Fitting a nanobody to nucleoid-associated protein WPS_00290

A surface rich in methionine and glutamine poses a mixed chemical problem: flexible, greasy side chains need covering, while the amides between them need hydrogen-bond partners. Our nanobody faced such a site on the helices of nucleoid-associated protein WPS_00290. Nothing was measured; every structure and every effect on binding was a model's prediction.

The target sequence: MNQAQMMQQMRKMQQEMARIQEELANTVVEGSASGGLVTVGITGEFQVKKVTIKPDAVDPDDVETLEDLLVVALNDALGKVQALSSQKMGALTGGLKIPGM

The starting nanobody: EVQLVESGGGVVQPGGSLRLSCAASGFTSITLISYWYRQAAGIERELIASIDGSGRTEYADSVKGRFTISRDNSENTMYLQMNSLRAEDTGLYYCVKIFLNPGVFGKYGLSLHWGQGTLVTVSS

Computed backbone of the complex, before any changes:
Amino acid sequence: MNQAQMMQQMRKMQQEMARIQEELANTVVEGSASGGLVTVGITGEFQVKKVTIKPDAVDPDDVETLEDLLVVALNDALGKVQALSSQKMGALTGGLKIPGM
Amino acid sequence: EVQLVESGGGVVQPGGSLRLSCAASGFTSITLISYWYRQAAGIERELIASIDGSGRTEYADSVKGRFTISRDNSENTMYLQMNSLRAEDTGLYYCVKIFLNPGVFGKYGLSLHWGQGTLVTVSS
């Protein structure tokens, strides 16, 4: 049954994708700014788990600097999550690079 | 939306050759595996060739040695080179692909698409 072979491959791919997405959801990636003065933990499915701000990053007379540090830490975390997702999805393609990723 | 368009079908004499093409339109979707299916009148669709993301190919025994599946990575186009054609190769040939689609918040989905088919007629 040629169509049955295709459906079996589809089911295997769906199972592997689900495994990868569960692994990503359970993996926390940390982004940071200024040597760790501000850190942000984000899962592989982009759920923010934790923000840590060291007291040295807080100046009541300069809130804008803290806001900038948060932007840097968040963007660092987002970039790392994208790289992790691309690496994990490589298993779904049988070890080949995913085009455009 | 991903759409698949086959081309290259036609009328050919036994022993002749044809090259089918399948172009995908759509975006950011990544092809995980591609297939060629064919359907003769009154018969269930038959898987005749496949190629996966690593370039591994498989063929039905009925076409092995005569047909070659390939792809062009830069244009996202898949081909089926059909040589030594026989009357029993007559049918509607479909391109089928499974895609990995990026979604929001790091979630991915799979989708399966069929083309409309291109007719191959092998007659004397």

Numbering ran sequentially along each chain, without an antibody scheme. Each candidate was made by editing the reference, meaning the best binder so far, and was compared with it.

1. The model suggested that G to L at position 106, in CDR3, lowered affinity. Glycine had only grazed target Q21, G44 and F46, and the candidate could not be placed reliably. Perhaps the loop needed glycine's small size or flexibility.

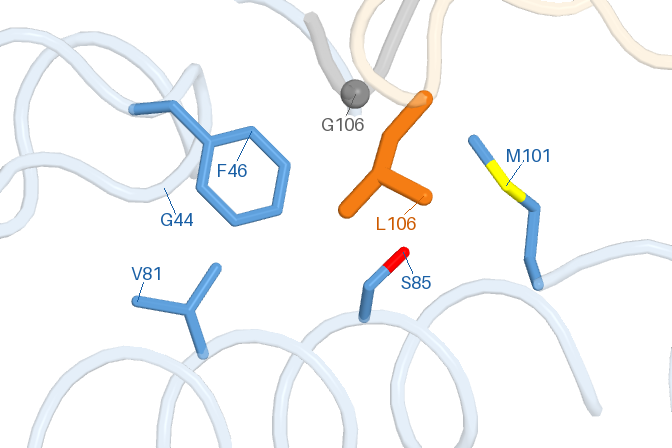
G to L at position 106 near target G44 and F46, with the old residue gray, the new orange and the target's residues blue. Dashes in these pictures mark polar contacts in a single prediction; the text counts only contacts that most of the models share.

2. In this model, L to M at position 110, in CDR3, appeared to make a better binder. Both residues lay against target M13, Q14 and M17, so the contacts left the gain unexplained, though unbranched methionine may have fitted more easily. This became the reference.

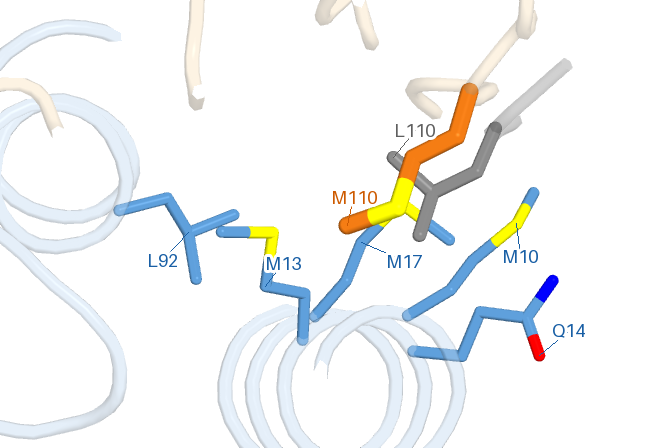
L to M at position 110, with target M13, Q14 and M17.

3. F to P at position 105, in CDR3, probably impaired binding severely, by the model's estimate. Phenylalanine had merely brushed target E45 and F46, yet no dependable pose remained. Proline's constrained backbone may have distorted the loop.

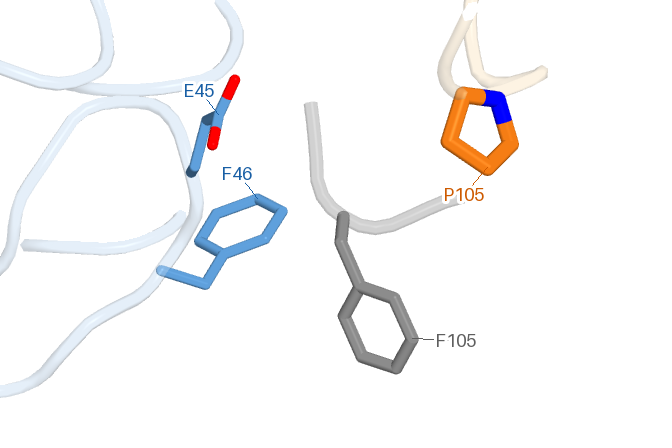
F to P at position 105, overlaid on the reference pose beside target E45 and F46.

4. The thing to know about Y to D at position 35, in CDR1, was that it weakened the predicted interaction. Tyrosine had covered target M6 and hydrogen-bonded to target Q9. Aspartate did neither and only skimmed target I98, presumably being too short and too polar to replace the ring.

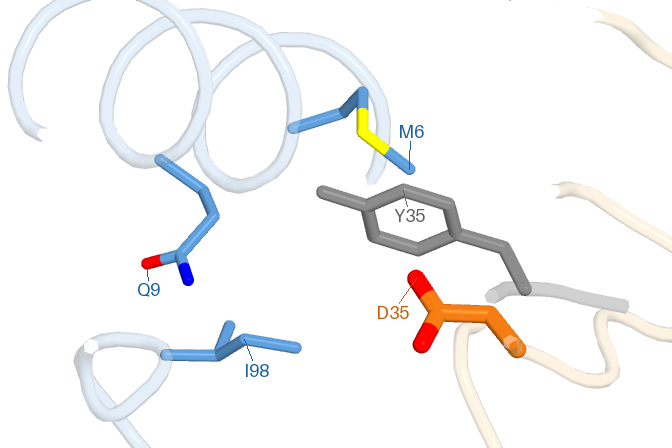
Y to D at position 35, with target M6, Q9 and I98.

5. Given Y to H at position 108, in CDR3, the model expected greatly diminished binding. Tyrosine had rested on target M17 and M89, its backbone hydrogen-bonded to target Q21. Histidine gave no reliable pose, suggesting that a smaller, more polar ring suited those methionines poorly.

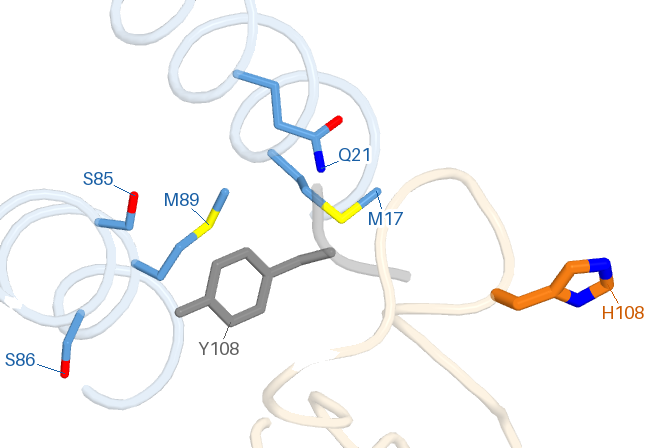
Y to H at position 108, overlaid on the reference pose beside target M17, Q21 and M89.

6. The model suggested that G to Y at position 53, in CDR2, left affinity far lower. Glycine had shared a backbone-to-backbone hydrogen bond with target T93, whereas this candidate's placement was uncertain. A bulky ring may have prevented that close approach.

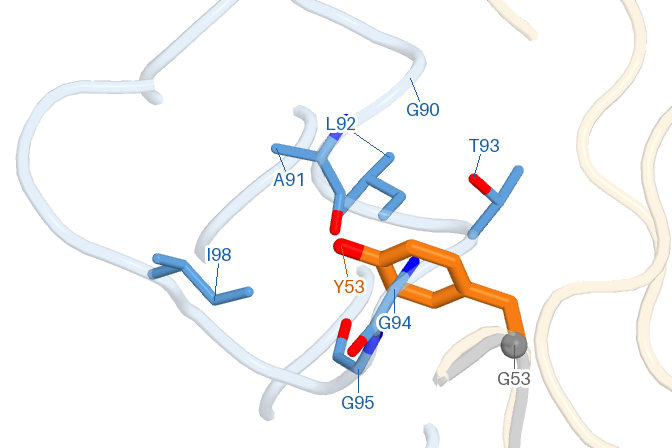
G to Y at position 53, overlaid on the reference pose beside target T93 and G94.

7. Together, T to N at position 31, D to H at 52, E to M at 58 and Y to M at 108 appeared to make a far worse binder in this model. No convincing pose emerged. Binder T31 and D52 had only brushed target T93, and binder E58 had lacked a steady partner. Losing the ring against target M17 and M89 was therefore a plausible cause, though not isolated.

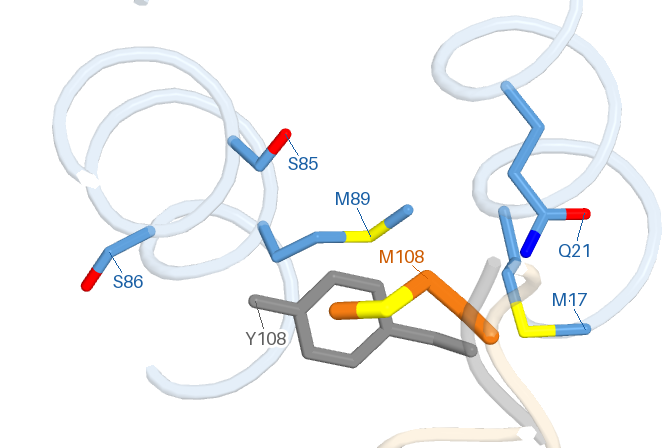
Y to M at position 108, overlaid on the reference pose beside target M17 and M89.

8. D to N at position 52, R to N at 56, F to R at 99 and M to L at 110 were jointly predicted to impair binding. Position 52 stayed marginal, 56 lost a faint contact with target L96, 99 remained unengaged, and 110 kept its partners. Leucine undid the earlier edit, but the contacts singled out no culprit.

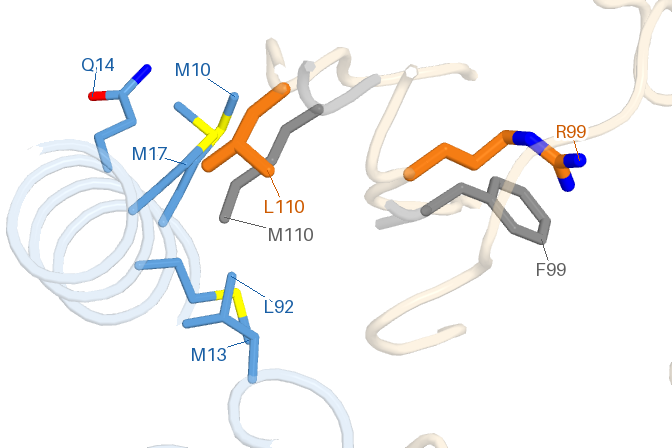
M to L at position 110 and F to R at 99, with target M13, Q14 and M17.

9. The point about Y to W at position 108 was that it strengthened the modelled interaction. Tryptophan kept target M89 and Q21, gave up target M17, and hydrogen-bonded to target S85, as tyrosine had in the starting design. The backbone of binder G106 also gained a bond to target Q21, so the larger ring may have seated the loop better. This became the reference.

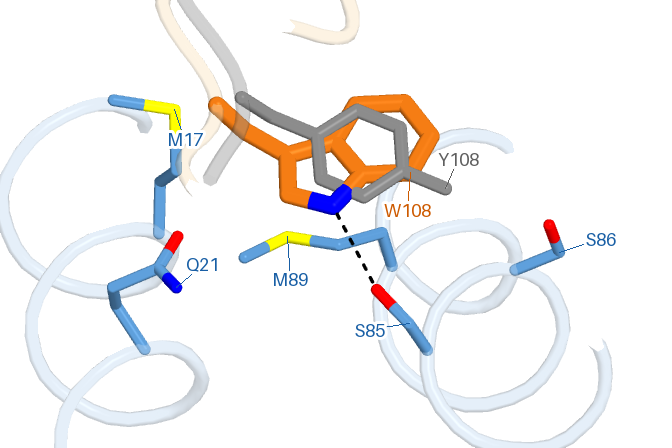
Y to W at position 108, with target Q21, S85 and M89.

10. Given I to K at position 33, S to G at 54, R to Y at 56 and G to Y at 109, the model expected improved binding. In CDR1, position 33 traded packing against target M13 for a hydrogen bond to target Q9, whose amide can accept one from lysine. Position 54 kept its backbone bond to target T93 but lost packing with target G94, while the new tyrosines only grazed target M101 and M17. No edit could be credited alone, and all four entered the reference.

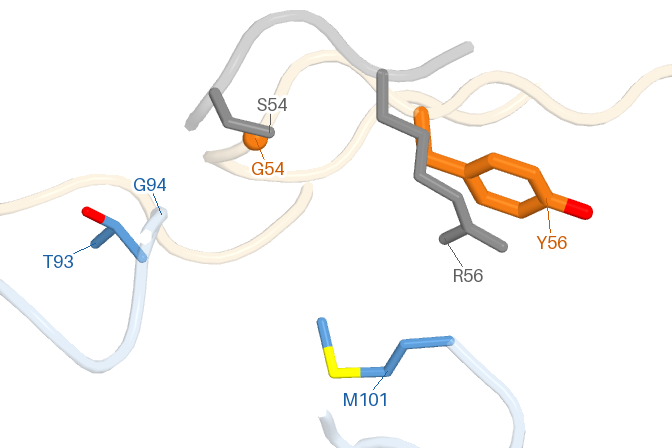
S to G at position 54 and R to Y at 56, with target T93, G94 and M101.

11. The model suggested that K to I at position 33, Y to N at 56, W to Y at 108 and M to L at 110 lowered affinity. Nonpolar contacts with target M10, M13 and M17 were gained, but hydrogen bonds from binder positions 33, 54 and 106 disappeared. The added packing apparently did not compensate.

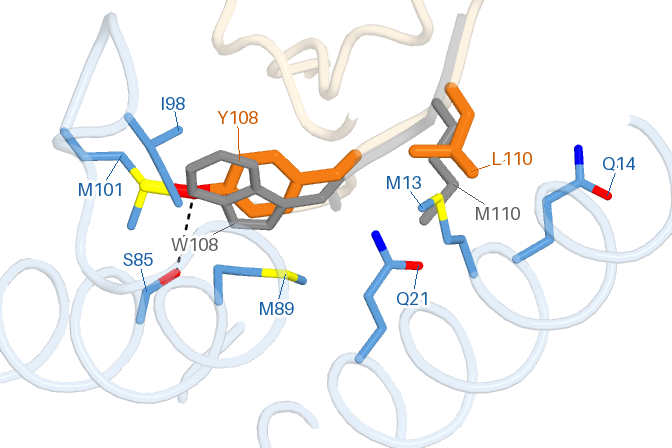
W to Y at position 108 and M to L at 110, with target M13, Q21 and M89.

12. In this model, S to Y at position 111, in CDR3, left the binder about as good as before. Either residue scarcely reached target M10, so the ring seemingly had little to cover. Elsewhere, packing was gained at target M89 and lost at target E45. The reference stood.

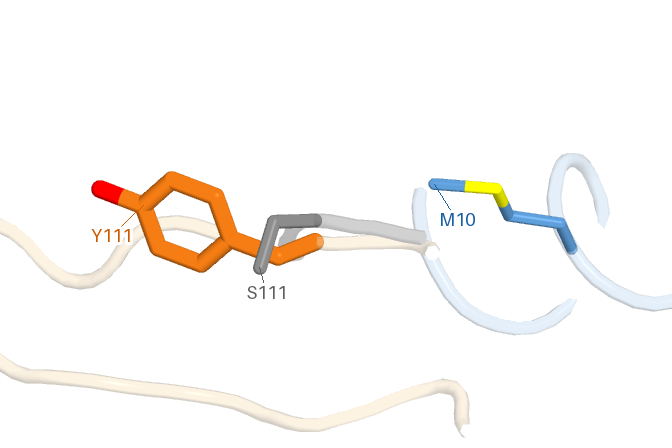
S to Y at position 111, with target M10.

13. Y to K at position 35, V to Y at 96, K to S at 107 and M to L at 110 probably impaired binding badly, the model indicated. No trustworthy pose remained. Binder Y35 and V96 had both covered target M6, and binder K107 had formed a salt bridge with target E45, which serine cannot do. Several losses may have combined.

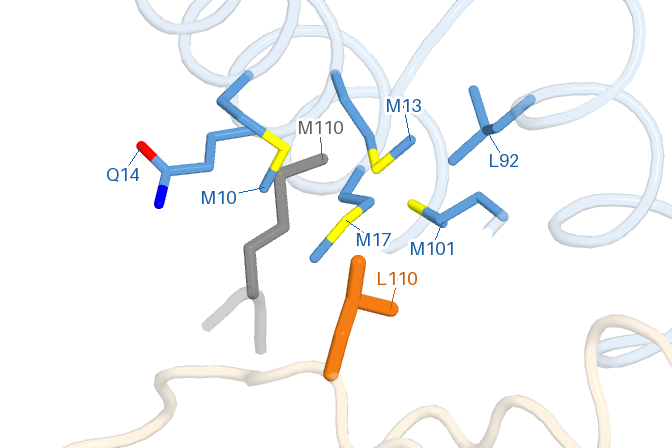
M to L at position 110, with target M13, Q14 and M17.

14. The thing to know about K to I at position 33, K to R at 107, W to Y at 108 and M to L at 110 was that they weakened the predicted interaction. Arginine preserved the salt bridge to target E45, but hydrogen bonds from binder positions 33, 37 and 106 were lost. The three reversions shared with candidate 11 seemed the likelier cause.

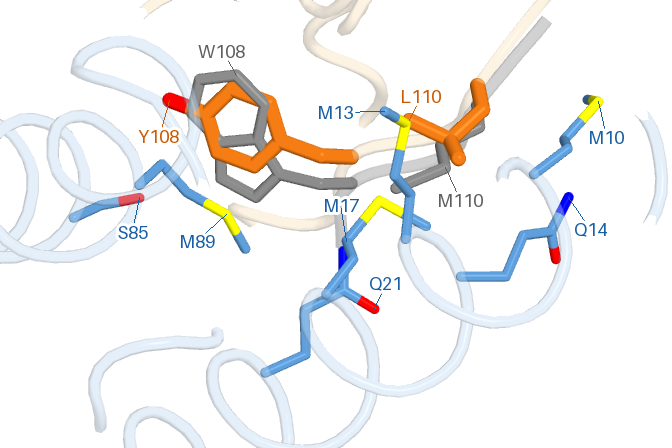
M to L at position 110 and W to Y at 108, with target M13, M17 and M89.

15. Given S to Y at position 50, G to I at 54, G to F at 106 and Y to A at 109, the model expected sharply diminished binding. The three enlarged side chains met target M101, G94 and Q82 respectively, while position 109 stayed peripheral. However, hydrogen bonds from binder positions 33, 54 and 106 vanished, as did the salt bridge. Bulk may have displaced the loops.

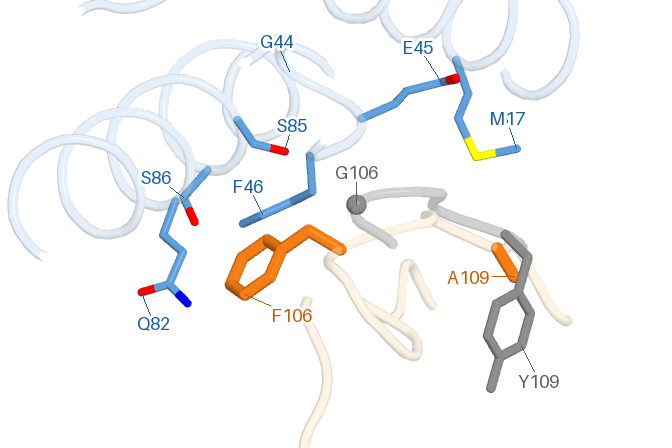
G to F at position 106 and Y to A at 109, with target M17, E45 and Q82.

16. The model suggested that I to V at position 98, in CDR3, reduced affinity. Isoleucine had spanned target M10 and M13, whereas valine reached only the latter. Being one carbon smaller apparently left part of this greasy patch uncovered.

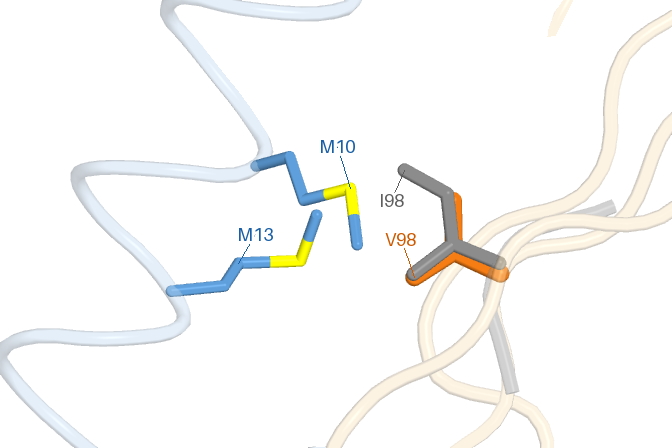
I to V at position 98, with target M10 and M13.

17. In this model, G to M at position 54 appeared to make binding neither better nor worse. The backbone bond to target T93 survived, and added packing against target G94 brought no clear benefit. The backbone seemed to matter more than the side chain here, and the reference kept glycine.

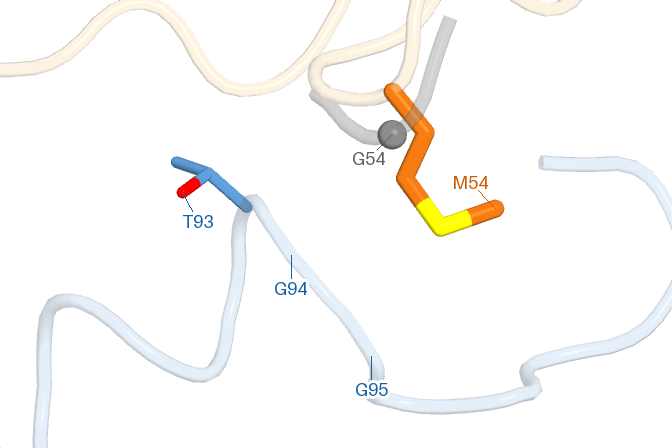
G to M at position 54, with target T93, G94 and G95.

The best design overall was candidate 10, carrying K33, G54, Y56, W108, Y109 and M110. It was predicted to bind far better than the starting nanobody, with moderate confidence in its interface.

Its sequence: EVQLVESGGGVVQPGGSLRLSCAASGFTSITLKSYWYRQAAGIERELIASIDGGGYTEYADSVKGRFTISRDNSENTMYLQMNSLRAEDTGLYYCVKIFLNPGVFGKWYMSLHWGQGTLVTVSS

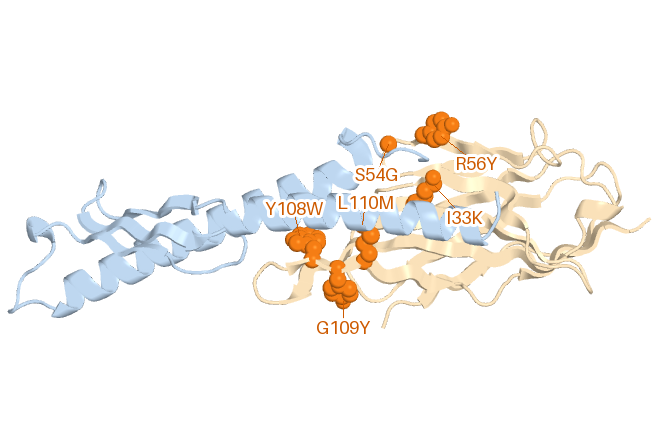
The final complex, with the target pale blue, the binder pale orange and side chains differing from the start as orange spheres.

For this target, the predictions favored well-fitted cover for its methionines: on the binder, tyrosine at 35, isoleucine over valine at 98, tryptophan at 108 and methionine over leucine at 110. Around that core, the favored designs had binder K33 and Y35 hydrogen-bonding to target Q9, a positive charge at binder position 107 facing target E45, and backbone bonds to target Q21 and T93. The predictions argued against bulk at binder positions 53 and 106, proline at 105, aspartate at 35 and histidine at 108, and against adding greasy contact at the expense of those polar links.